# Tuning a nanobody against a Photorhabdus DUF7828 protein

The target is a DUF7828 domain-containing protein from Photorhabdus khanii, possibly just one domain of it, and the binder is a 121-residue nanobody.

Target sequence: MHKTILQDVKLYMAFDSEDHYVMANKAEASGNSQWFCTDCHCPLKLRNDTAGEETWFEHAPDDETKKAQVTGCSHLLSEIRKRVFMME

Starting nanobody: DVQLQESGGGSVQAGGSLTLSCTASGLNVNILAMGWYRQAPGKERELIATISSGAVAFYKDSVQGRFIITRDNTGDNTKSTVTLQMNRLKPEDTAVYYCNTRDPFTGERTWGQGTRVTVSS

Predicted complex (target, then binder):
């Protein structure tokens, strides 16, 4: 089973609803619950690992139009290039 | 370094149209996100439209359907021009409009000087 690239791209910075940058490790304490991609402005969701030691944002497009649009995001394109050039 | 040149502002009656233009110059500017913000007197600057390096557009709800952002890059990746077509303008669109670039990986921003748009009733 192949995971979607959206779940594999971890973002550590986002815009909040007031257009301020927020680091993922400070996002929960910020009092905001809406975050957006620094490139494509797609909604993001906050994730952490099971141990709570790492926190990151993931793209969370909520319709098919946004899913298609996010494929042009620099963060996703960068990950695609990385995988192609690091093929083993 | 990235340099921004803005143009296209001015005064127009409600219902009219204006086109704003912004050219970013520098090395590899094609990888930057670009966008338009506006600031009305006494208010905070607000994002109104962005366009990713891959030409994916986002619009604030208040301008969706009226404003169109497009992007054109030179083949040598040293210039990127973003155009904001503003249609069916309303007095509440009156503001100083700022072009902006953003490095999507570092968060570094470059701001234009600002272009005044006045929409009279």
């Amino acid at each position: 089973m192949h995971k979607t690239i959206l779940q594999d791209v971890k973002l550590y910075m986002a815009f909040d609803s007031e257009d301020h940058y927020v680091m993922a490790n400070k996002a929960e304490a910020s009092g905001n619950s809406q975050w957006f991609c620094t490139d494509c402005h797609c909604p993001l969701k906050l994730r952490n690992d099971t141990a709570g030691e790492e926190t990151w944002f993931e793209h969370a497009p909520d319709d098919e139009t946004k899913k298609a649009q996010v494929t042009g995001c620099s963060h996703l394109l960068s990950e695609i290039r990385k995988r192609v050039f690091m093929m083993e | 370094d990235v340099q921004l040149q803005e143009s296209g502002g001015g005064s127009v009656q409600a219902g009219g149209s204006l086109t704003l233009s912004c050219t970013a110059s520098g090395l590899n500017v094609n990888i930057l996100a670009m966008g338009w913000y506006r600031q009305a007197p006494g208010k905070e600057r607000e994002l109104i439209a962005t366009i990713s390096s891959g030409a994916v557009a986002f619009y604030k709800d208040s301008v969706q359907g009226r404003f169109i952002i497009t992007r054109d890059n030179t083949g040598d990746n040293t210039k990127s021009t973003v155009t904001l077509q503003m249609n069916r303008l309303k007095p509440e669109d009156t503001a100083v409009y700022y072009c902006n670039t953003r490095d999507p990986f570092t968060g570094e921003r470059t701001w234009g000087q600002g272009t005044r748009v006045t929409v009279s009733s």

The target site combines strand residues (Met13, Phe15, Asp19, His20, Tyr21), loop residues (Thr38 through His41, Cys73) and helical residues (Gln69, Gly72, Ser74, His75, Ser78). Numbering runs sequentially along each chain and follows no antibody scheme.

All structures and binding effects here are computed, not measured. Each candidate adds nanobody mutations to the baseline, the best design so far. We begin with the starting nanobody, which cannot be placed on the target with confidence.

## CDR3 and CDR1

The nanobody with Gly107Ser + Arg109Lys is a weaker predicted hit than the baseline. These CDR3 mutations add a small polar side chain and exchange one positive charge for another. Neither design docks reliably, so no contacts explain the difference.

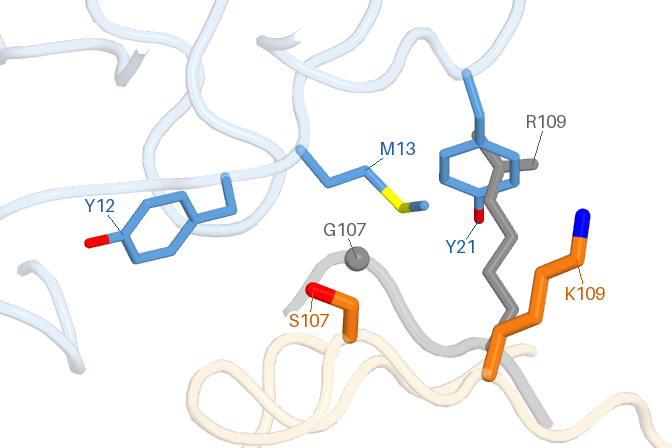
Gly107Ser + Arg109Lys near target Tyr12, Met13 and Tyr21, with the old binder laid onto the new pose; old side chains are gray, new ones orange and target residues blue. Only one of the repeated predictions is pictured each time, with dashes for its possible hydrogen bonds; only those that persist from model to model count as bonds in the text.

As a variant of the baseline, Ala33Ile + Arg109Val is a weaker binder in the model. Branched hydrophobic side chains enter CDR1 and CDR3, but the placement stays uncertain and offers no explanation. We keep the starting sequence.

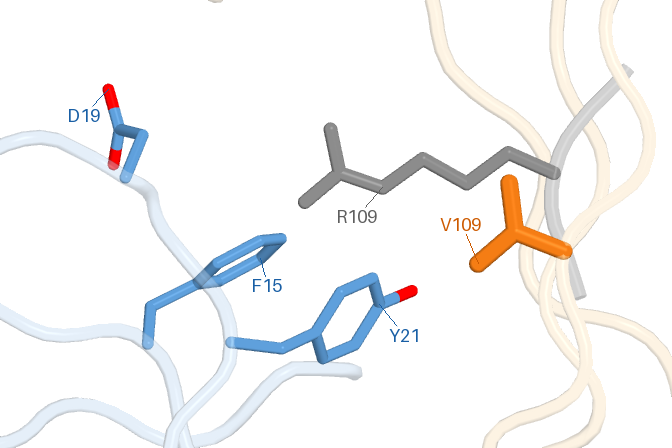
Arg109Val near target Phe15, Asp19 and Tyr21.

## CDR2 and CDR3 around the target's Thr38–Asp39 loop

Set against the baseline, Ser52Asn + Pro104Ser shows far superior predicted binding. A well-defined complex appears, with both new side chains touching and hydrogen bonding to target Asp39. Asn52, in CDR2, also bonds to the backbone of target Gly72. Ser104, in CDR3, bonds to the backbone of target Thr38, while its own backbone engages Thr38 and His75.

Amides and hydroxyls are natural donors for a carboxylate, and replacing proline frees a backbone NH. Either mutation could matter, and both go into the baseline.

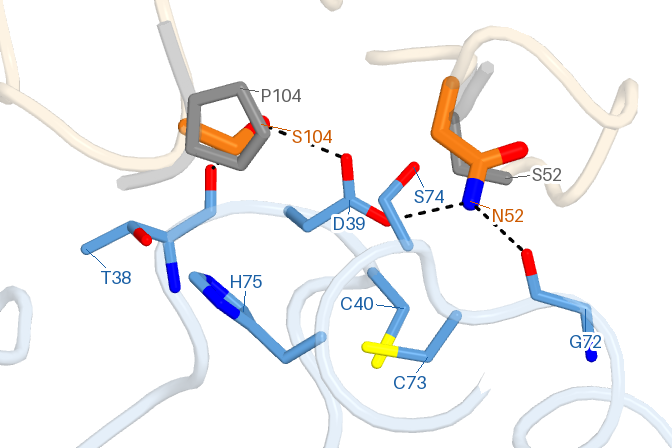
Ser52Asn + Pro104Ser with target Thr38, Asp39, Gly72 and His75.

Asn52Gln + Ser104Asp: a much worse binder, by prediction. The defined pose disappears, along with the bonds around target Asp39. Glutamine may be too long to bridge Asp39 and Gly72, and Asp104 would bring one carboxylate against another. The baseline stays.

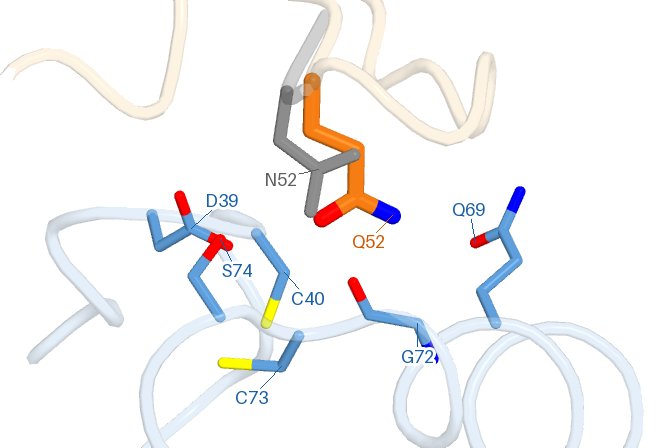
Asn52Gln near target Asp39, Cys40 and Gly72, with the variant laid onto the earlier design's pose.

The thing to know about Arg102Gly + Gly107Ala is that it greatly weakens the modelled interaction. In the baseline, Arg102 lies against target Phe15 and bonds to the Thr38 backbone, while Gly107 only grazes target Met13. The variant has no reliable placement and is dropped. Glycine at 102 removes a side chain and may loosen CDR3, though Ala107 could contribute too.

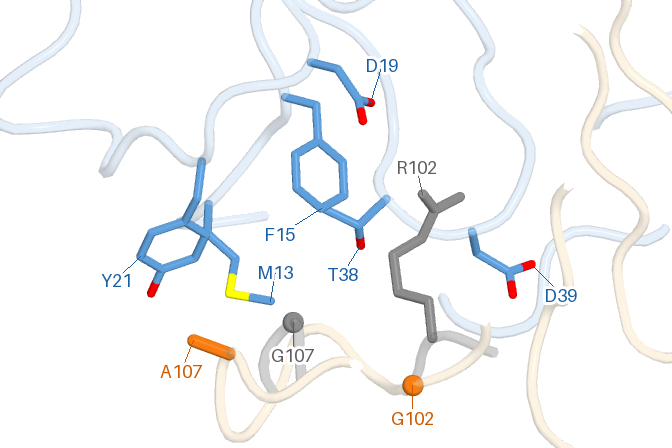
Arg102Gly + Gly107Ala near target Met13, Phe15 and Thr38, with the variant laid onto the earlier design's pose.

With Asn52Gly + Phe105His, the nanobody is a far weaker predicted hit. Gly52 hardly reaches target Asp39. Phe105 had rested on the target's helical Ser74, His75 and Ser78, whereas His105 merely brushes target Tyr21.

The nanobody's Ser53 picks up bonds to Asp39 and its Val56 meets target Cys40, but Arg102 and Ser104 let go of the Thr38 backbone, and Ser104 loses its Asp39 bond. The new contacts apparently cannot replace the old arrangement, so we keep the baseline.

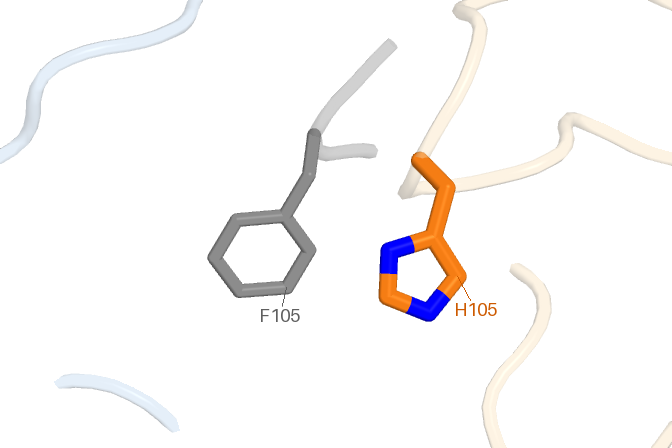
Phe105His, with the old binder laid onto the new pose and no target residue close enough to be drawn.

## CDR1 and CDR2 beside target Asp39 and His41

As a variant of the baseline, Ala33Val + Phe58Tyr is expected to be a stronger binder. Ala33 only skimmed target Asp39, and valine fills the space against it. Tyr58 keeps phenylalanine's contact with target His41, with no evident bond from its hydroxyl. The nanobody's Ser104 trades a bond to the target's Thr38 backbone for close contact with that residue. A snugger fit is a plausible reason, though the mutations are not separated. Both are carried forward.

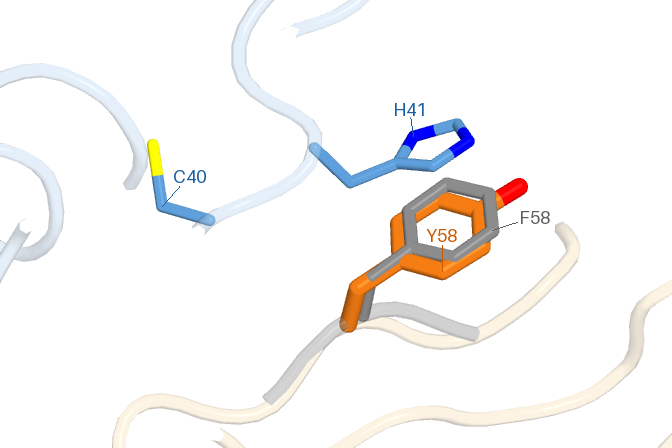
Phe58Tyr beside target Cys40 and His41.

## The CDR loops and the target's strands and helices

Compared with the baseline, Asn30Gly + Gly107Phe gives indistinguishable predicted binding. Position 30, in CDR1, has no lasting target contact either way. Gly107 now makes a backbone hydrogen bond to target Tyr21, and Phe107 keeps it while laying its ring against target Met13, Tyr21 and Thr38. The extra contact brings no net gain, and the baseline stands.

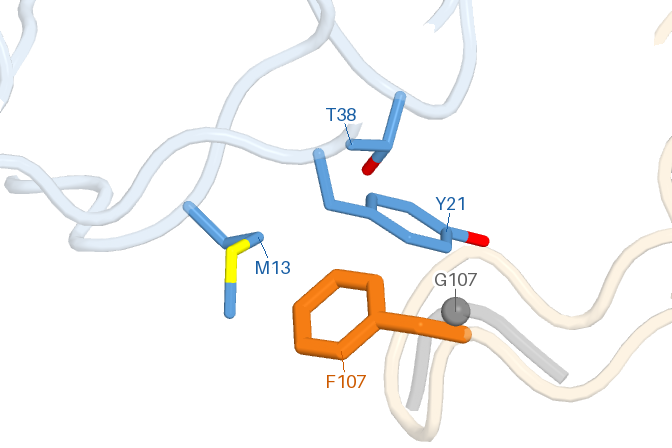
Gly107Phe with target Met13, Tyr21 and Thr38.

Asn52Gln + Phe105Pro: a far worse binder in the prediction. Asn52 had linked target Asp39 and Gly72, and Phe105 had covered the target helix, but the variant no longer docks convincingly. Proline removes the aromatic ring and constrains CDR3. Gln52 has again accompanied a lost pose, although never on its own. We keep neither mutation.

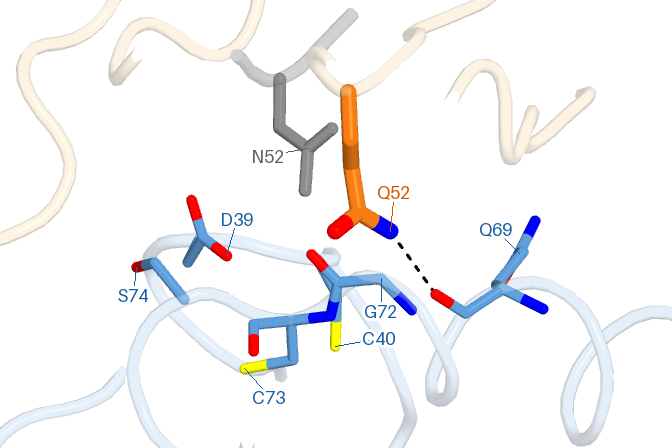
Asn52Gln near target Asp39, Gly72 and Ser74.

The notable thing about Ser53Ala + Gly107Phe is that it leaves the computed interaction essentially alone. Ala53 gives up serine's faint touch on target Ser74, and Phe107 again settles against target Met13, Tyr21 and Thr38. The Ser53 hydroxyl looks dispensable here, and the added ring merely tolerated. The baseline is unchanged.

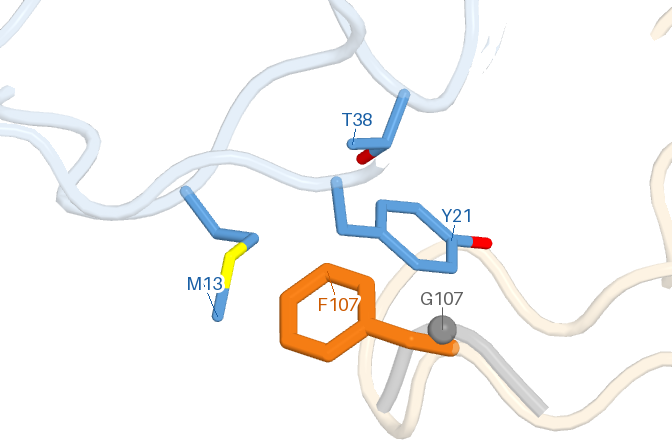
Gly107Phe against target Met13, Tyr21 and Thr38.

The nanobody carrying Phe105Leu + Arg109Ser is a weaker predicted hit. Leu105 keeps target His75 but loses Ser74 and Ser78. Arg109 had touched target Phe15, formed a salt bridge with Asp19, and bonded to Tyr21 and the Asp19 backbone; serine holds none of these.

In the nanobody framework, Leu47 replaces Tyr37 against Asp19, and in CDR3, Ser104 loses its backbone bond to His75. Both mutated side chains seem too small for their surfaces, and the baseline remains.

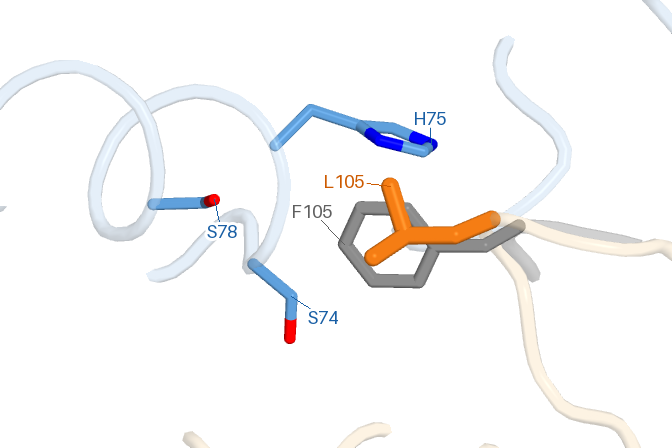
Phe105Leu beside target Ser74, His75 and Ser78.

As a variant of the baseline, Phe105Ser + Gly107Glu is modelled as a much weaker binder and is set aside. No dependable pose remains. Serine cannot cover the target helix as phenylalanine did, and glutamate would put a charge near target Met13 and Tyr21, where glycine needed only its backbone. Either could be responsible.

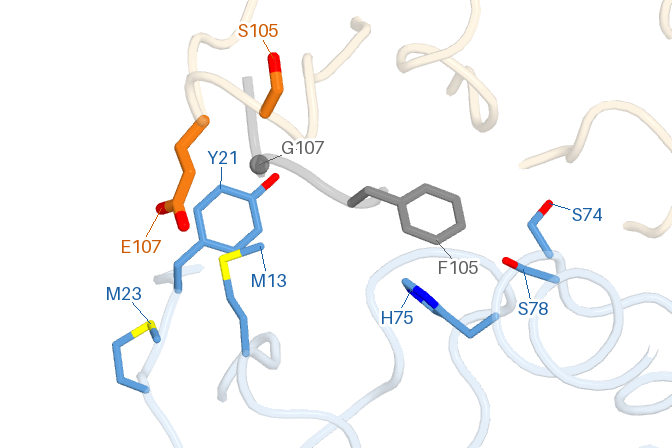
Phe105Ser + Gly107Glu near target Met13, Tyr21, His75 and Ser78, with the variant laid onto the earlier design's pose.

Set beside the baseline, Arg102Thr + Gly107Phe is about equal in predicted binding. Thr102 loses arginine's bond to the target's Thr38 backbone and only lightly meets target Phe15 and Tyr21. The nanobody's Arg109 also loses its bond to the target's Asp19 backbone. Phe107 makes its usual contacts and might compensate, but arginine at 102 is evidently replaceable in this setting. We keep the baseline.

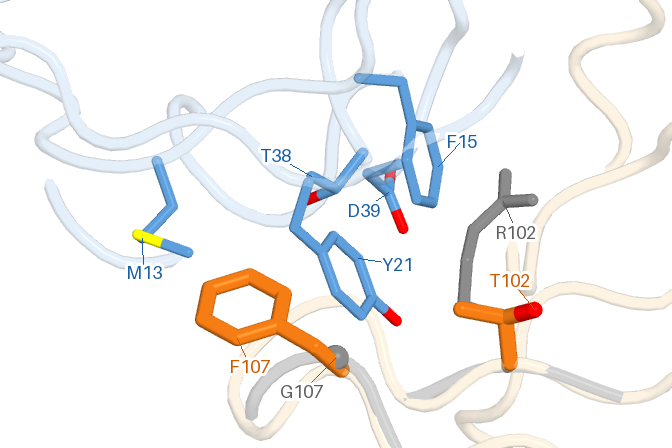
Arg102Thr + Gly107Phe with target Met13, Phe15, Tyr21 and Thr38.

Tyr58Trp + Arg102Asn: no real change in expected binding. Trp58 stays against target His41 and adds a hydrogen bond to it. Asn102 leaves target Phe15, keeps the bond to the Thr38 backbone and gains one to Tyr21. A neutral polar group thus seems adequate at 102, though the baseline is retained.

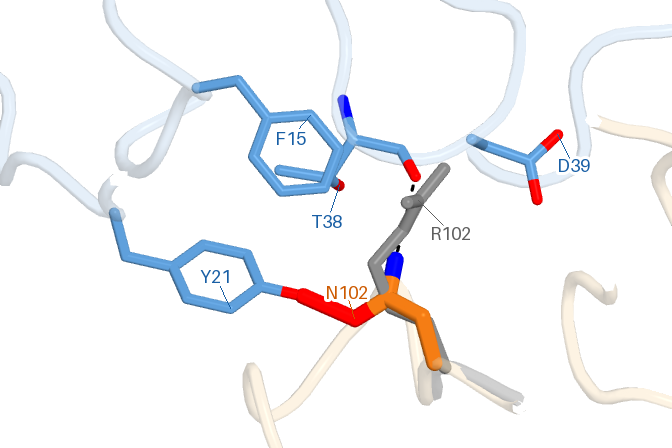
Arg102Asn with target Phe15, Tyr21 and Thr38.

What matters about Ser104Ile + Phe105Ile is that it weakens the predicted interaction. Ile104 touches target Thr38, Asp39 and His75 and keeps its backbone bond to Thr38, but loses the bonds to Asp39 and His75. Ile105 leaves the helix, and its backbone bonds to target Tyr21 in place of Gly107's. Hydrophobic bulk appears a poor substitute for the hydroxyl and ring together, so the baseline holds.

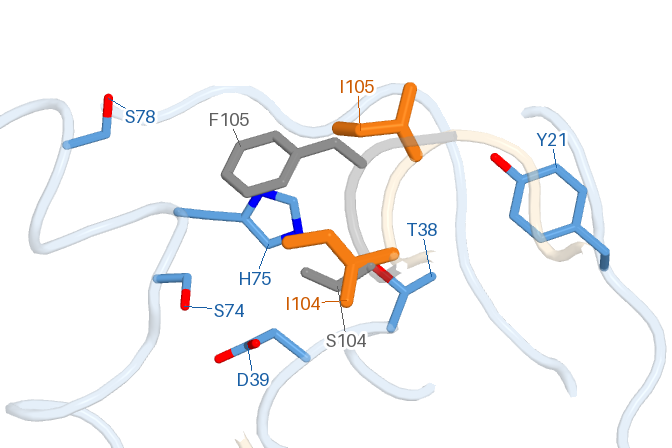
Ser104Ile + Phe105Ile near target Thr38, Asp39, Ser74 and His75.

## CDR2, CDR3 and the framework face

With Gly54Ala + Arg109Gln, the nanobody is a stronger predicted hit than the baseline. Gly54 had no persistent contact, whereas alanine's methyl rests on target Gly72. Gln109 gives up target Phe15 and the Asp19 salt bridge, but lies against Tyr21 and keeps a hydrogen bond to it.

The pose shifts. In the nanobody framework, Glu44 bonds to target His20, Leu47 meets Phe15 and Asp19, and Tyr37 releases Asp19. Arg102 also leaves Phe15. The gain could come from either mutation or the reseating, but the Arg109 salt bridge is evidently not essential. Both mutations join the baseline.

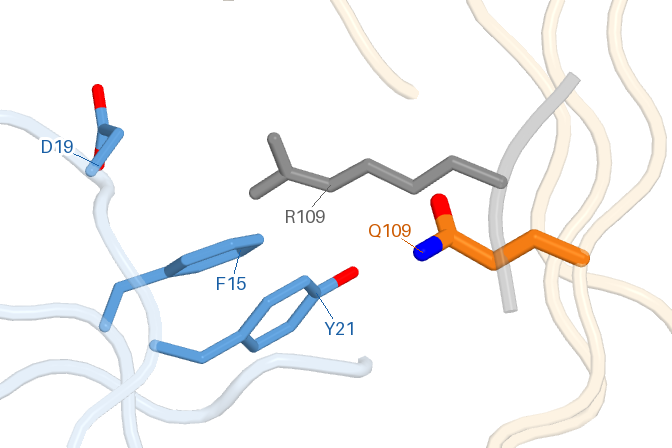
Arg109Gln with target Phe15, Asp19 and Tyr21.

As a variant of this baseline, Ala54Leu + Tyr58Thr is predicted to be a far weaker binder. It cannot be docked with confidence. Leucine may crowd target Gly72 where a methyl fitted, and threonine removes the ring that lay against target His41. Neither mutation is kept.

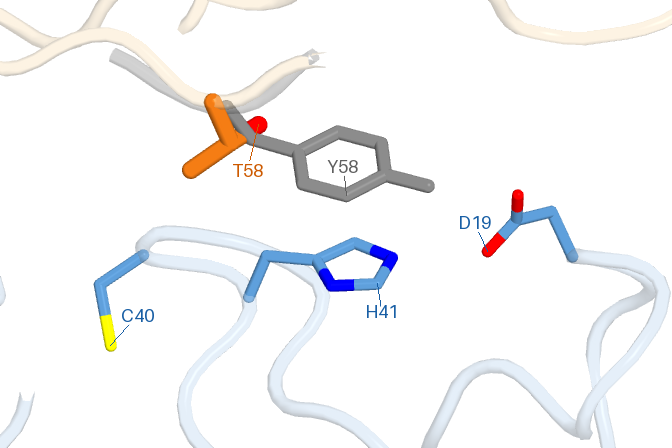
Tyr58Thr near target Asp19, Cys40 and His41, with the variant laid onto the earlier design's pose.

## What the target wants

The best design overall carries Ala33Val + Ser52Asn + Gly54Ala + Phe58Tyr + Pro104Ser + Arg109Gln. Its interface is confidently modelled, and its predicted binding is far better than the starting nanobody's.

Final nanobody: DVQLQESGGGSVQAGGSLTLSCTASGLNVNILVMGWYRQAPGKERELIATINSAAVAYYKDSVQGRFIITRDNTGDNTKSTVTLQMNRLKPEDTAVYYCNTRDSFTGEQTWGQGTRVTVSS

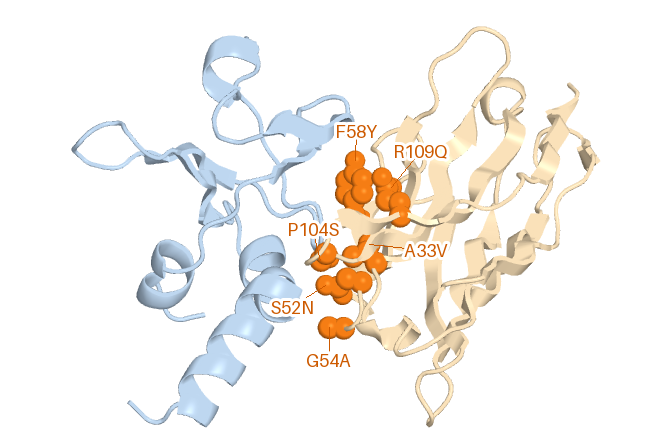
The whole final complex, with the target pale blue, the binder pale orange and side chains that differ from the start as orange spheres.

The predictions favor compact hydrogen-bond donors around target Asp39, supplied by the nanobody's Asn52 and Ser104, with Val33 alongside. They favor Phe105 across the target's Ser74, His75 and Ser78, and an aromatic residue at 58 against target His41. Near target Gly72, they favor a small Ala54, with Val56 also contacting target Cys40 and Gln69.

At target Tyr21, the modelled preference is for polar side chains that also make close contact: Gln109 and Arg102, which additionally engages target Thr38 and need not be charged. The framework completes the interface, with Glu44 at target His20, Leu47 at Phe15 and Asp19, and Lys60 forming a salt bridge to Asp19.

The predictions argue against lengthening or removing the side chain at 52, an acidic or bulky residue at 104, replacing Phe105, glycine at 102, glutamate at 107, and a large 54 combined with a nonaromatic 58. Every mutation came in a pair, so these individual preferences remain inferences. Extra contact alone, as with Phe107, brings no predicted advantage.